# A minibinder against a DUF3168 domain-containing protein

The target was a DUF3168 domain-containing protein from Eubacteriales.

Target sequence: MLNEILTILKADSELYSLLGATVSDSKIYMNQGKAETCISYKYSIISSDGIKAQSKLEMNCISPDYGKAESILSRVKQLLITVGNKQLNNDILNVALNGGGSLFIEETKQHIIKAYFILSIRERMI

Starting binder sequence: EKIFMADVSTILAAESEEEARRLGREFIREVFAEFREYSRPEQFADPISLFRDLKGRLRADVNVMGAGKGKPPRLPFENASVSYLN

Structure prediction before any mutation:
Amino acid sequence: MLNEILTILKADSELYSLLGATVSDSKIYMNQGKAETCISYKYSIISSDGIKAQSKLEMNCISPDYGKAESILSRVKQLLITVGNKQLNNDILNVALNGGGSLFIEETKQHIIKAYFILSIRERMI
Amino acid sequence: EKIFMADVSTILAAESEEEARRLGREFIREVFAEFREYSRPEQFADPISLFRDLKGRLRADVNVMGAGKGKPPRLPFENASVSYLN
Repeated sequence: MLNEILTILKADSELYSLLGATVSDSKIYMNQGKAETCISYKYSIISSDGIKAQSKLEMNCISPDYGKAESILSRVKQLLITVGNKQLNNDILNVALNGGGSLFIEETKQHIIKAYFILSIRERMI
Repeated sequence: EKIFMADVSTILAAESEEEARRLGREFIREVFAEFREYSRPEQFADPISLFRDLKGRLRADVNVMGAGKGKPPRLPFENASVSYLN
């Protein structure tokens, strides 16, 4: 499931441009951000019954420019909510924004805009 | 000097929205006690979010983060993590 989400995010040309991504560096990292402008994420399963699952996706949209961090999150929300609403990925049934916040790190001069998504997922039996 | 971000979260069961928010605020207070000694904590604008699980039961997803310099605090919580920004 996580790989499908990452594929959706990495394939988007607008997000690619916002992040300053390259072929060798998507600017989308697990756990720890490694660039001035990037996304870091954490993904976990909340519960599963063998047919459906709920998972939590934490997204940190990081930039020295608050407007850019905000644009990154806005595009992520648009992409993920569209997939859930239209089921463009057959396994993602629903995506809901569950909360978030922001902070500014004085020492690195970066804004971090954080959002949490709750995903409803169809599990594959195979 | 390293700059850290610390994240602490939990998912709480409750019978009502009022109870869920009360339990969430109690959790937040516990986390702030740990952050205050070791960091300059930041509080989310929206730290408590309610959702229903797969069986329709009410849950609170509670999230707290803080940031600071140097050695991060011990975070004796099941869902706690530290990441570095530099």

All structures and binding outcomes described here were computed, and none was measured.

## M5R/I11T/R40M

The M5R/I11T/R40M variant's predicted affinity sank far below that of the starting design. Binder Met5 had rested against target Ile112, whereas Arg5 brought a positive charge near target Lys42. Thr11 gave up the contact of Ile11 with target Ile46, and position 40 held no lasting contact in either form. Repulsion and lost hydrophobic contact probably both contributed. The starting sequence remained the working design.

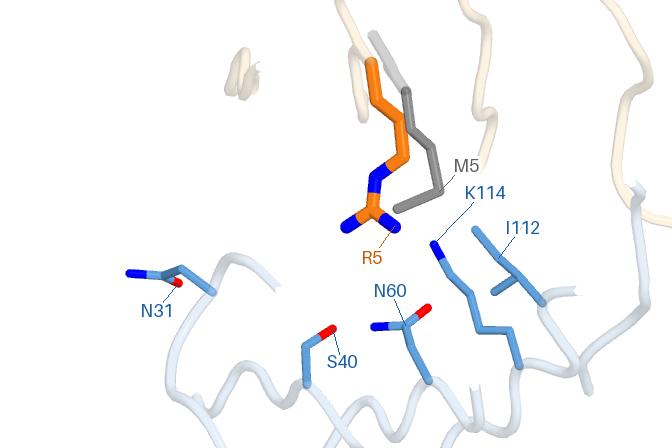
M5R is shown with the old side chain in gray, the new one in orange and target residues, including Ile112 and Lys114, in blue. Throughout, dashed lines are the polar contacts of just the one model drawn; some don't hold up in repeat predictions, and the text doesn't count them.

## L85S

With L85S in place, predicted binding fell. Leu85, in the binder's tail, had lain against target Ile105 and Ile112, but serine found no stable partner. This single mutation suggested that the two isoleucines favored a sizeable nonpolar neighbor. Leucine was retained.

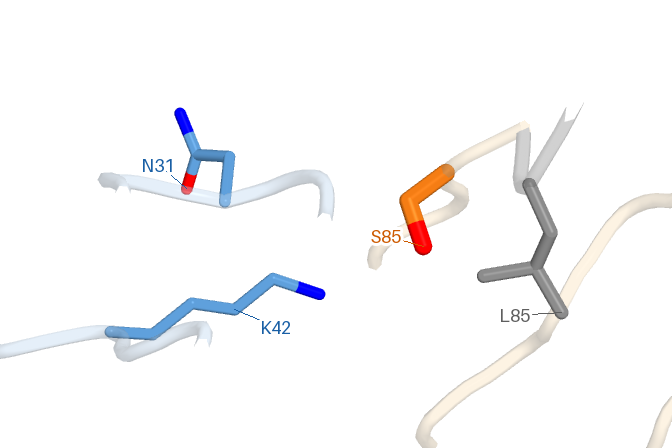
L85S is shown near target Asn31 and Lys42, with the old binder superimposed on the new pose.

## S49V/N63D/K69L

The modelled affinity conferred by S49V/N63D/K69L trailed that of the working design by a wide margin. Binder Ser49 had hydrogen-bonded to the backbone of target Asn98, while valine could only nestle against Asn98 and Gly99. Asp63 exchanged a hydrogen bond to target Lys56 for one to Tyr116 and put a negative charge near Glu58. Leu69, like the lysine before it, touched target Glu107. Binder Asp61 also lost its bond to Asn98, so disrupted hydrogen bonding and charge repulsion were both plausible causes. The mutations were dropped.

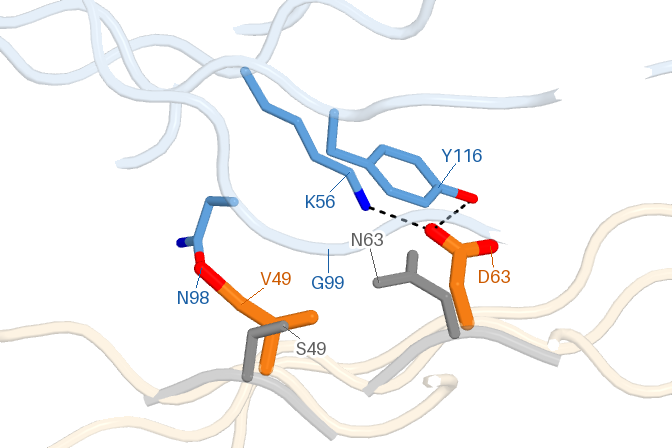
N63D and S49V are shown with target Lys56, Asn98, Gly99 and Tyr116.

## D61Y/K69F/Y84M

The D61Y/K69F/Y84M variant's computed affinity dropped far below that of the working design, and no reliable binding mode emerged. Binder Asp61 had formed a salt bridge with target Lys56 and a hydrogen bond with Asn98. Lys69 had touched target Glu107, and the backbone of Tyr84 had bonded to target Gln32. A bulky ring may have fitted poorly between Lys56 and Asn98, but the effects could not be separated, and none of the mutations was kept.

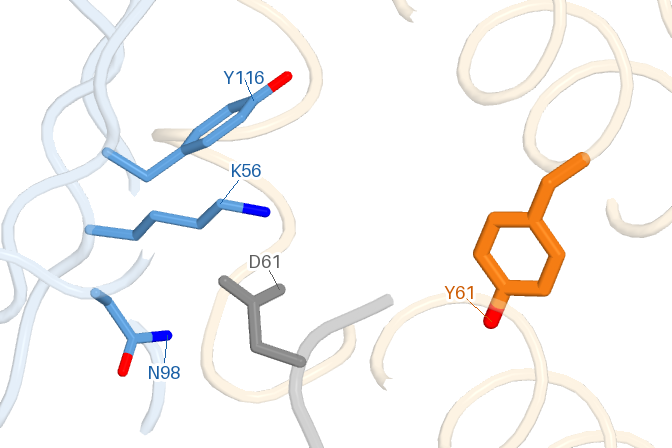
D61Y is shown with target Lys56, Asn98 and Tyr116, the variant overlaid on the earlier design's pose.

## M5Y/P47M/D61N

With M5Y/P47M/D61N in place, predicted binding rose. Binder Tyr5 preserved the contact with target Ile112 and added a hydrogen bond to Lys114. Pro47 had made no lasting contact, whereas Met47 lay across target Gly99, Gly100 and Tyr116; glycines leave the backbone exposed for a flexible side chain to cover. Asn61 traded the salt bridge for hydrogen bonds to target Lys56 and to both the side chain and backbone of Asn98, as an amide can donate as well as accept. Any of these changes could have helped, and the variant became the working design.

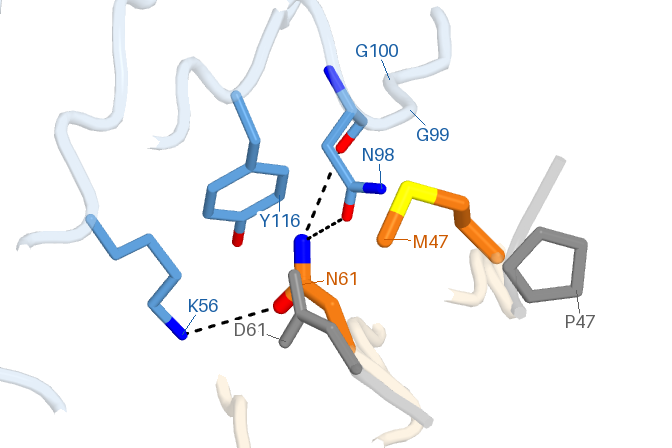
D61N and P47M are shown with target Lys56, Asn98, Gly99, Gly100 and Tyr116.

## D7S/Q43P/L54D

The affinity predicted for D7S/Q43P/L54D fell well short of the working design's. Binder Asp7 had formed salt bridges with target Lys42 and Lys114, while serine offered only a hydrogen bond to Lys114. Pro43 lost the glutamine's bonds to target Glu106 and Glu107. Leu54 had covered target Lys52, Ala53 and Gln54, a patch that aspartate merely grazed, and binder Met47 lost its contacts too. The damage appeared to be spread across the interface, and the variant was set aside.

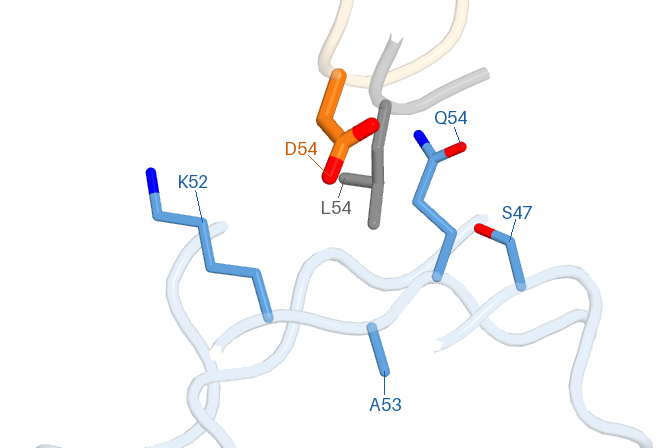
L54D is shown with target Ser47, Lys52, Ala53 and Gln54.

## I3P/Y5N/D7K

The I3P/Y5N/D7K variant's predicted affinity sank far below that of the working design, with no dependable placement on the target. The mutations all lay in the binder's first strand, where Ile3 had touched target Glu107 and Thr108, and Tyr5 had engaged Ile112 and Lys114. Replacing Asp7 with lysine reversed a charge that had faced target Lys42 and Lys114. Repulsion and loss of the aromatic ring were likely explanations, though neither was isolated. The working design stood.

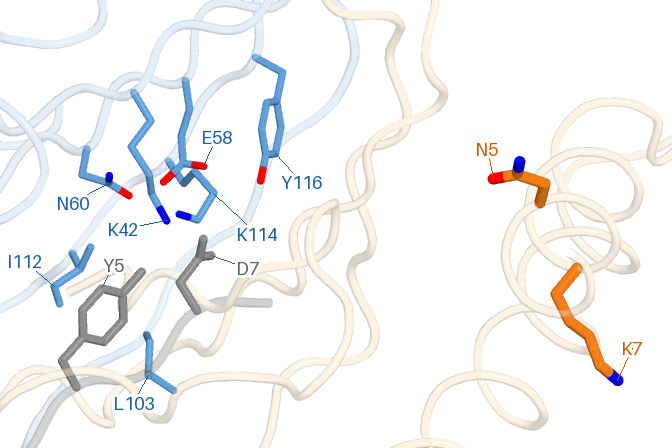
D7K and Y5N are shown with target Lys42, Glu58, Ile112 and Lys114, the variant overlaid on the earlier design's pose.

## I3T/D7S/Q43A

With I3T/D7S/Q43A in place, modelled binding fell. Binder Thr3 still reached target Glu107 but no longer Thr108, and Ser7 again replaced the salt bridges with a hydrogen bond to Lys114. Ala43 touched target Leu103 but could not reproduce the glutamine's bonds to Glu106 and Glu107. Binder Arg40 also lost a salt bridge to Glu107, so a looser hold on that target loop may have mattered. The mutations were not retained.

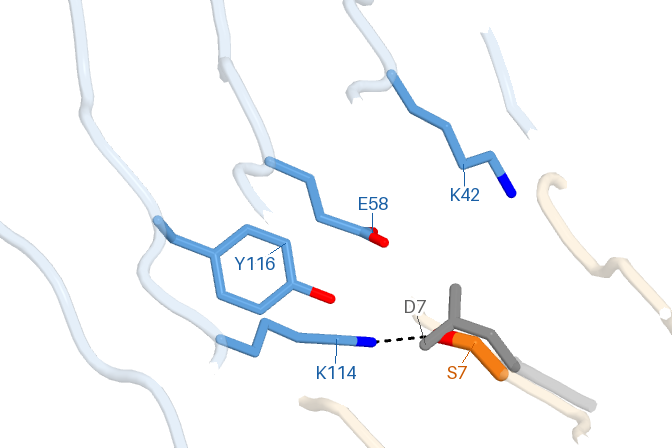
D7S is shown with target Lys42, Glu58, Lys114 and Tyr116.

## I3P/D7A/M47S

The computed affinity conferred by I3P/D7A/M47S roughly equaled that of the working design. Binder Pro3 maintained the contacts with target Glu107 and Thr108. Ala7 only brushed target Lys114, giving up the salt bridges but also removing a negative charge near Glu58. Ser47 replaced the methionine's broad contact with a hydrogen bond to the backbone of target Gly100. Gains and losses may have cancelled, and Asp7 appeared dispensable in this setting. The working design was unchanged.

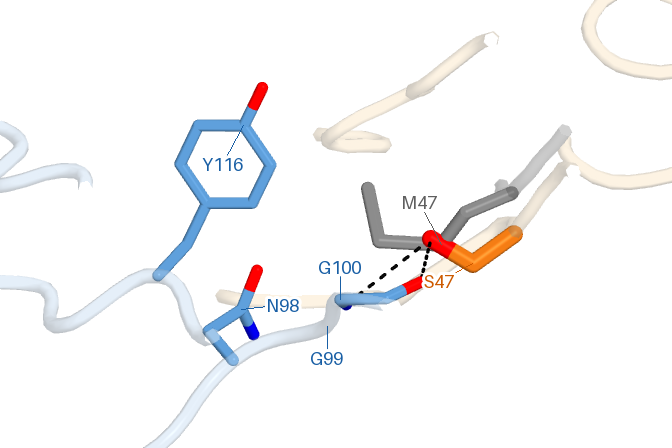
M47S is shown with target Asn98, Gly99, Gly100 and Tyr116.

## S9A

The S9A variant's predicted affinity lay far below that of the working design, and no trustworthy complex was obtained. Binder Ser9 had made only glancing contact with target Lys56 and Tyr116. Its hydroxyl may have suited these polar neighbors, but the contacts did not explain so large a loss. Serine stayed.

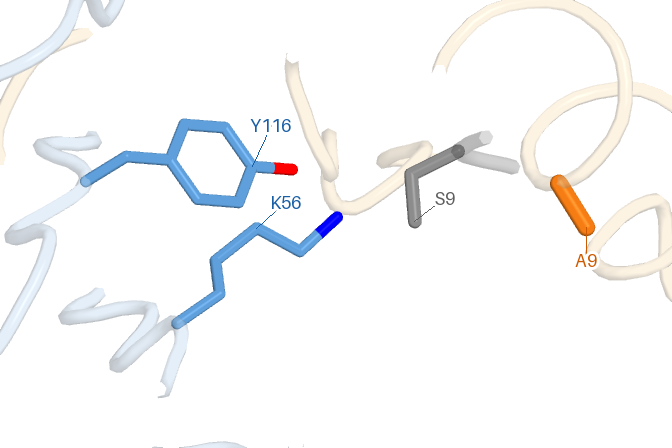
S9A is shown with target Lys56 and Tyr116, the variant overlaid on the earlier design's pose.

## S83R

With S83R in place, predicted binding rose. Binder residue 83, in the last strand, leaned against target Gln32 both before and after the mutation. Elsewhere, binder Tyr5 gained contact with target Leu103, while a few interactions lapsed, including the salt bridge from binder Asp7 to target Lys42. The longer arginine may have covered Gln32 better, although the contacts gave no clear reason for the gain. S83R was carried into the working design.

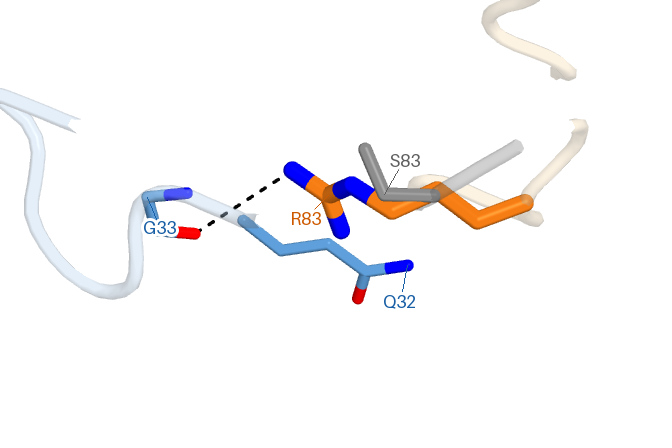
S83R is shown with target Gln32 and Gly33.

## I11V/Q43F/S49Y

The expected affinity conferred by I11V/Q43F/S49Y trailed far behind that of the working design. Binder Val11 kept contact with target Ile46 but not Lys56, and Phe43 exchanged a hydrogen bond to target Glu107 for contact with Leu103. Tyr49 spread over target Asn98, Gly99, Gly100 and Tyr116 and bonded to the Gly100 backbone, but lost the serine's bond to Asn98. The ring may have crowded its binder neighbors, since Met47 lost contact with target Gly99, and Phe51 with Ile46 and Gln54. The variant was discarded.

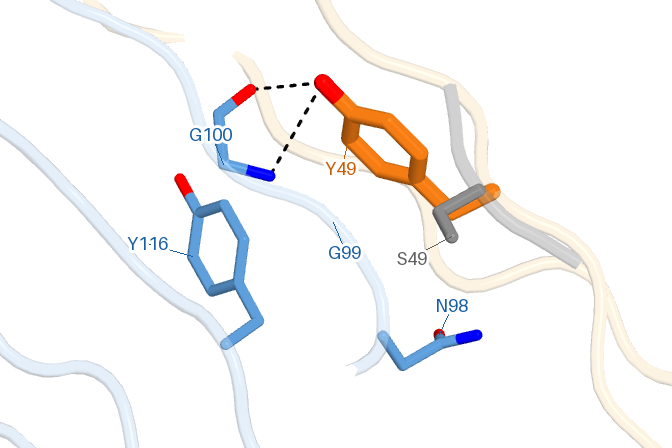
S49Y is shown with target Asn98, Gly99, Gly100 and Tyr116.

## I3H/D7N/A45N/N79D

The I3H/D7N/A45N/N79D variant's predicted affinity rose above that of the working design. Binder His3 added a hydrogen bond to the existing contact with target Glu107. Asn7 held target Lys114 by a hydrogen bond instead of a salt bridge, without placing a like charge beside Glu58. Ala45 had only skimmed the surface, whereas Asn45 settled against target Gly101 and Ser102 and bonded to the latter's backbone. The previously unengaged position 79 gained a salt bridge to target Lys42.

Binder Ser9 also acquired a hydrogen bond to target Tyr116, while Gln43 lost its bond to Glu107. Better-matched polar groups probably explained the gain, though no mutation could be credited alone. All four entered the working design.

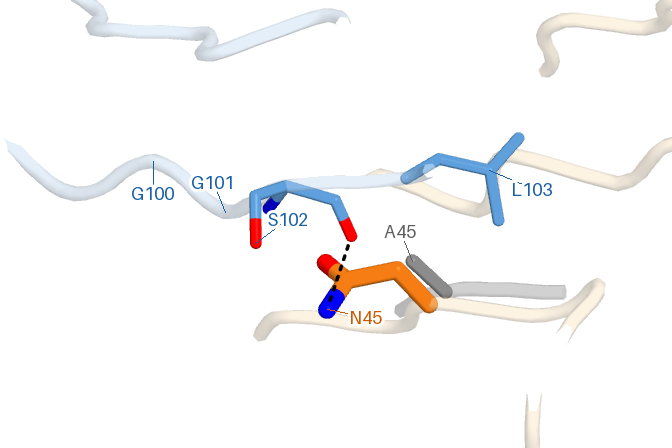
A45N is shown with target Gly100, Gly101, Ser102 and Leu103.

## D53Y

With D53Y in place, predicted binding fell sharply, and the binder could not be positioned with confidence. Binder Asp53 had scarcely touched target Gln54, so lost contact did not account for the result. The aspartate may instead have helped shape the binder between Arg52 and Leu54, both of which engaged Gln54. It was retained.

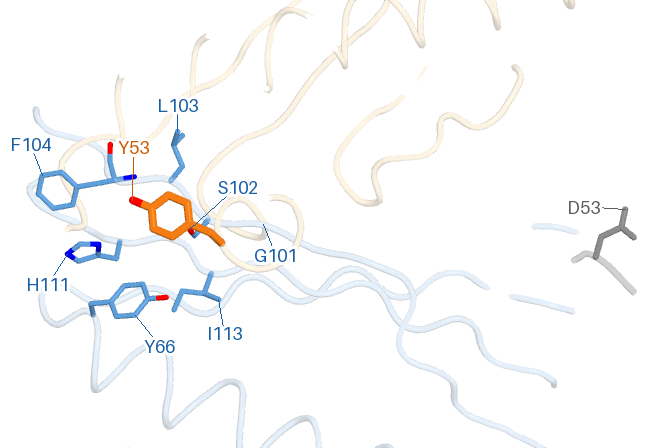
D53Y is shown near target Gly101, Ser102, Leu103 and Phe104, the variant overlaid on the earlier design's pose.

## L54V

The modelled affinity conferred by L54V was far lower than that of the working design. Like leucine, binder Val54 touched target Lys52, Ala53 and Gln54, and its backbone even gained a hydrogen bond to Gln54. The contacts therefore left the loss unexplained, although a shorter, beta-branched side chain may have fitted this binder loop less well. Leucine stayed.

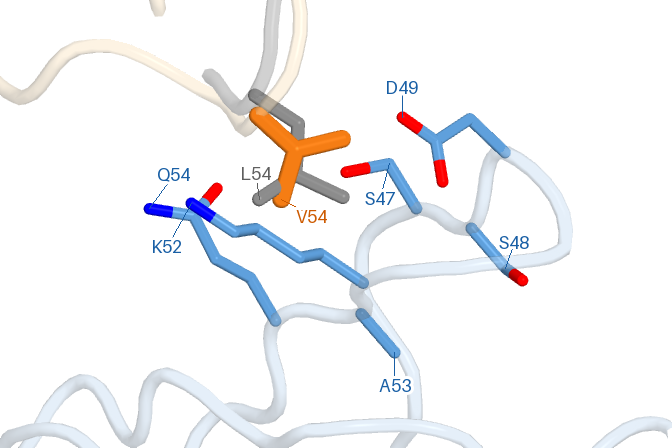
L54V is shown with target Ser47, Lys52, Ala53 and Gln54.

## H3T/N7A/L85S

The H3T/N7A/L85S variant's predicted affinity sank far below that of the working design, and no convincing bound arrangement was found. Binder His3 had hydrogen-bonded to target Glu107, Asn7 had bonded to Lys114, and Leu85 had rested against Glu107 and Thr108. L85S had already been unfavorable alone, and altering the neighboring anchors may have compounded its effect. None of the mutations was kept.

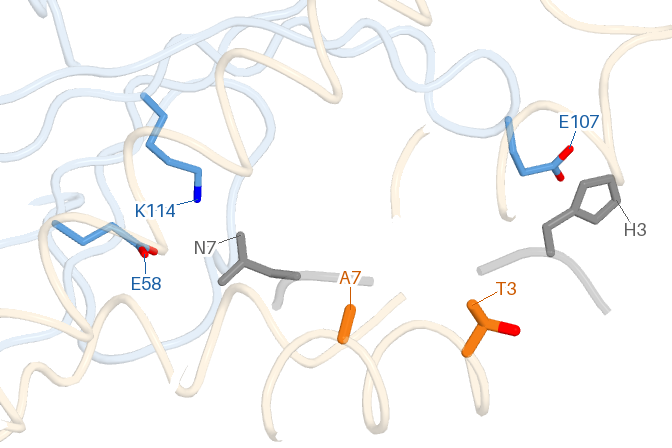
H3T and N7A are shown with target Glu58, Glu107 and Lys114, the variant overlaid on the earlier design's pose.

## What the target favored

The best design carried I3H/M5Y/D7N/A45N/P47M/D61N/N79D/S83R. It was predicted to bind far better than the starting design, with a confidently modelled interface.

Final binder sequence: EKHFYANVSTILAAESEEEARRLGREFIREVFAEFREYSRPEQFNDMISLFRDLKGRLRANVNVMGAGKGKPPRLPFEDASVRYLN

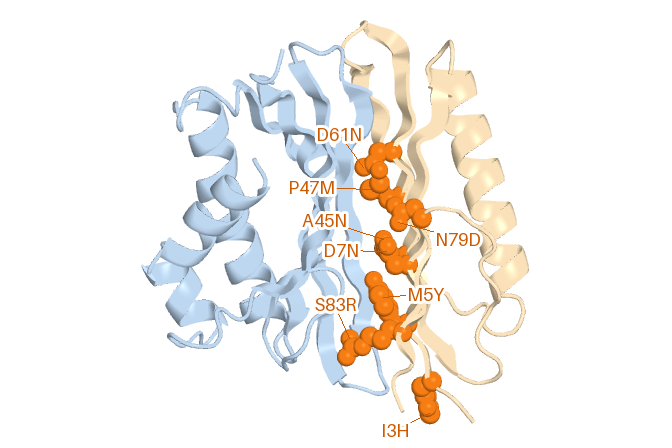
The whole final complex is shown with the target in pale blue, the binder in pale orange and side chains that differ from the start as orange spheres.

The predictions favored sizeable nonpolar side chains over the target's exposed strands. Binder Tyr5 covered target Leu103, Ile105 and Ile112, with Met65 also reaching Leu103, while Ile11 and Phe51 shared target Ile46. Binder Met47 covered target Gly99, Gly100 and Tyr116, although serine was tolerated there in one combination. Single mutations gave the clearest support for binder Leu54 and Leu85, and for Ser9, Asp53 and Arg83, whose importance was hard to read from contacts alone.

At the polar center, the predictions favored compact, neutral hydrogen-bonding groups: binder Asn7 for target Lys114, Ser9 and Asn63 for Tyr116, Asn45 for the Ser102 backbone, Ser49 for Asn98, and Asn61 for Lys56 and Asn98. Toward the edges, binder His3 paired with target Glu107 and Asp79 with Lys42. These preferences rested largely on combined mutations.

The predictions disfavored shortening binder Leu54 or Leu85, removing the Ser9 hydroxyl, and placing tyrosine at position 53. Less certainly, they argued against positive charge at binder positions 5 and 7 near the target's lysines, negative charge at 63 beside target Glu58, and nonpolar or bulky replacements at 49 and 61 around target Asn98.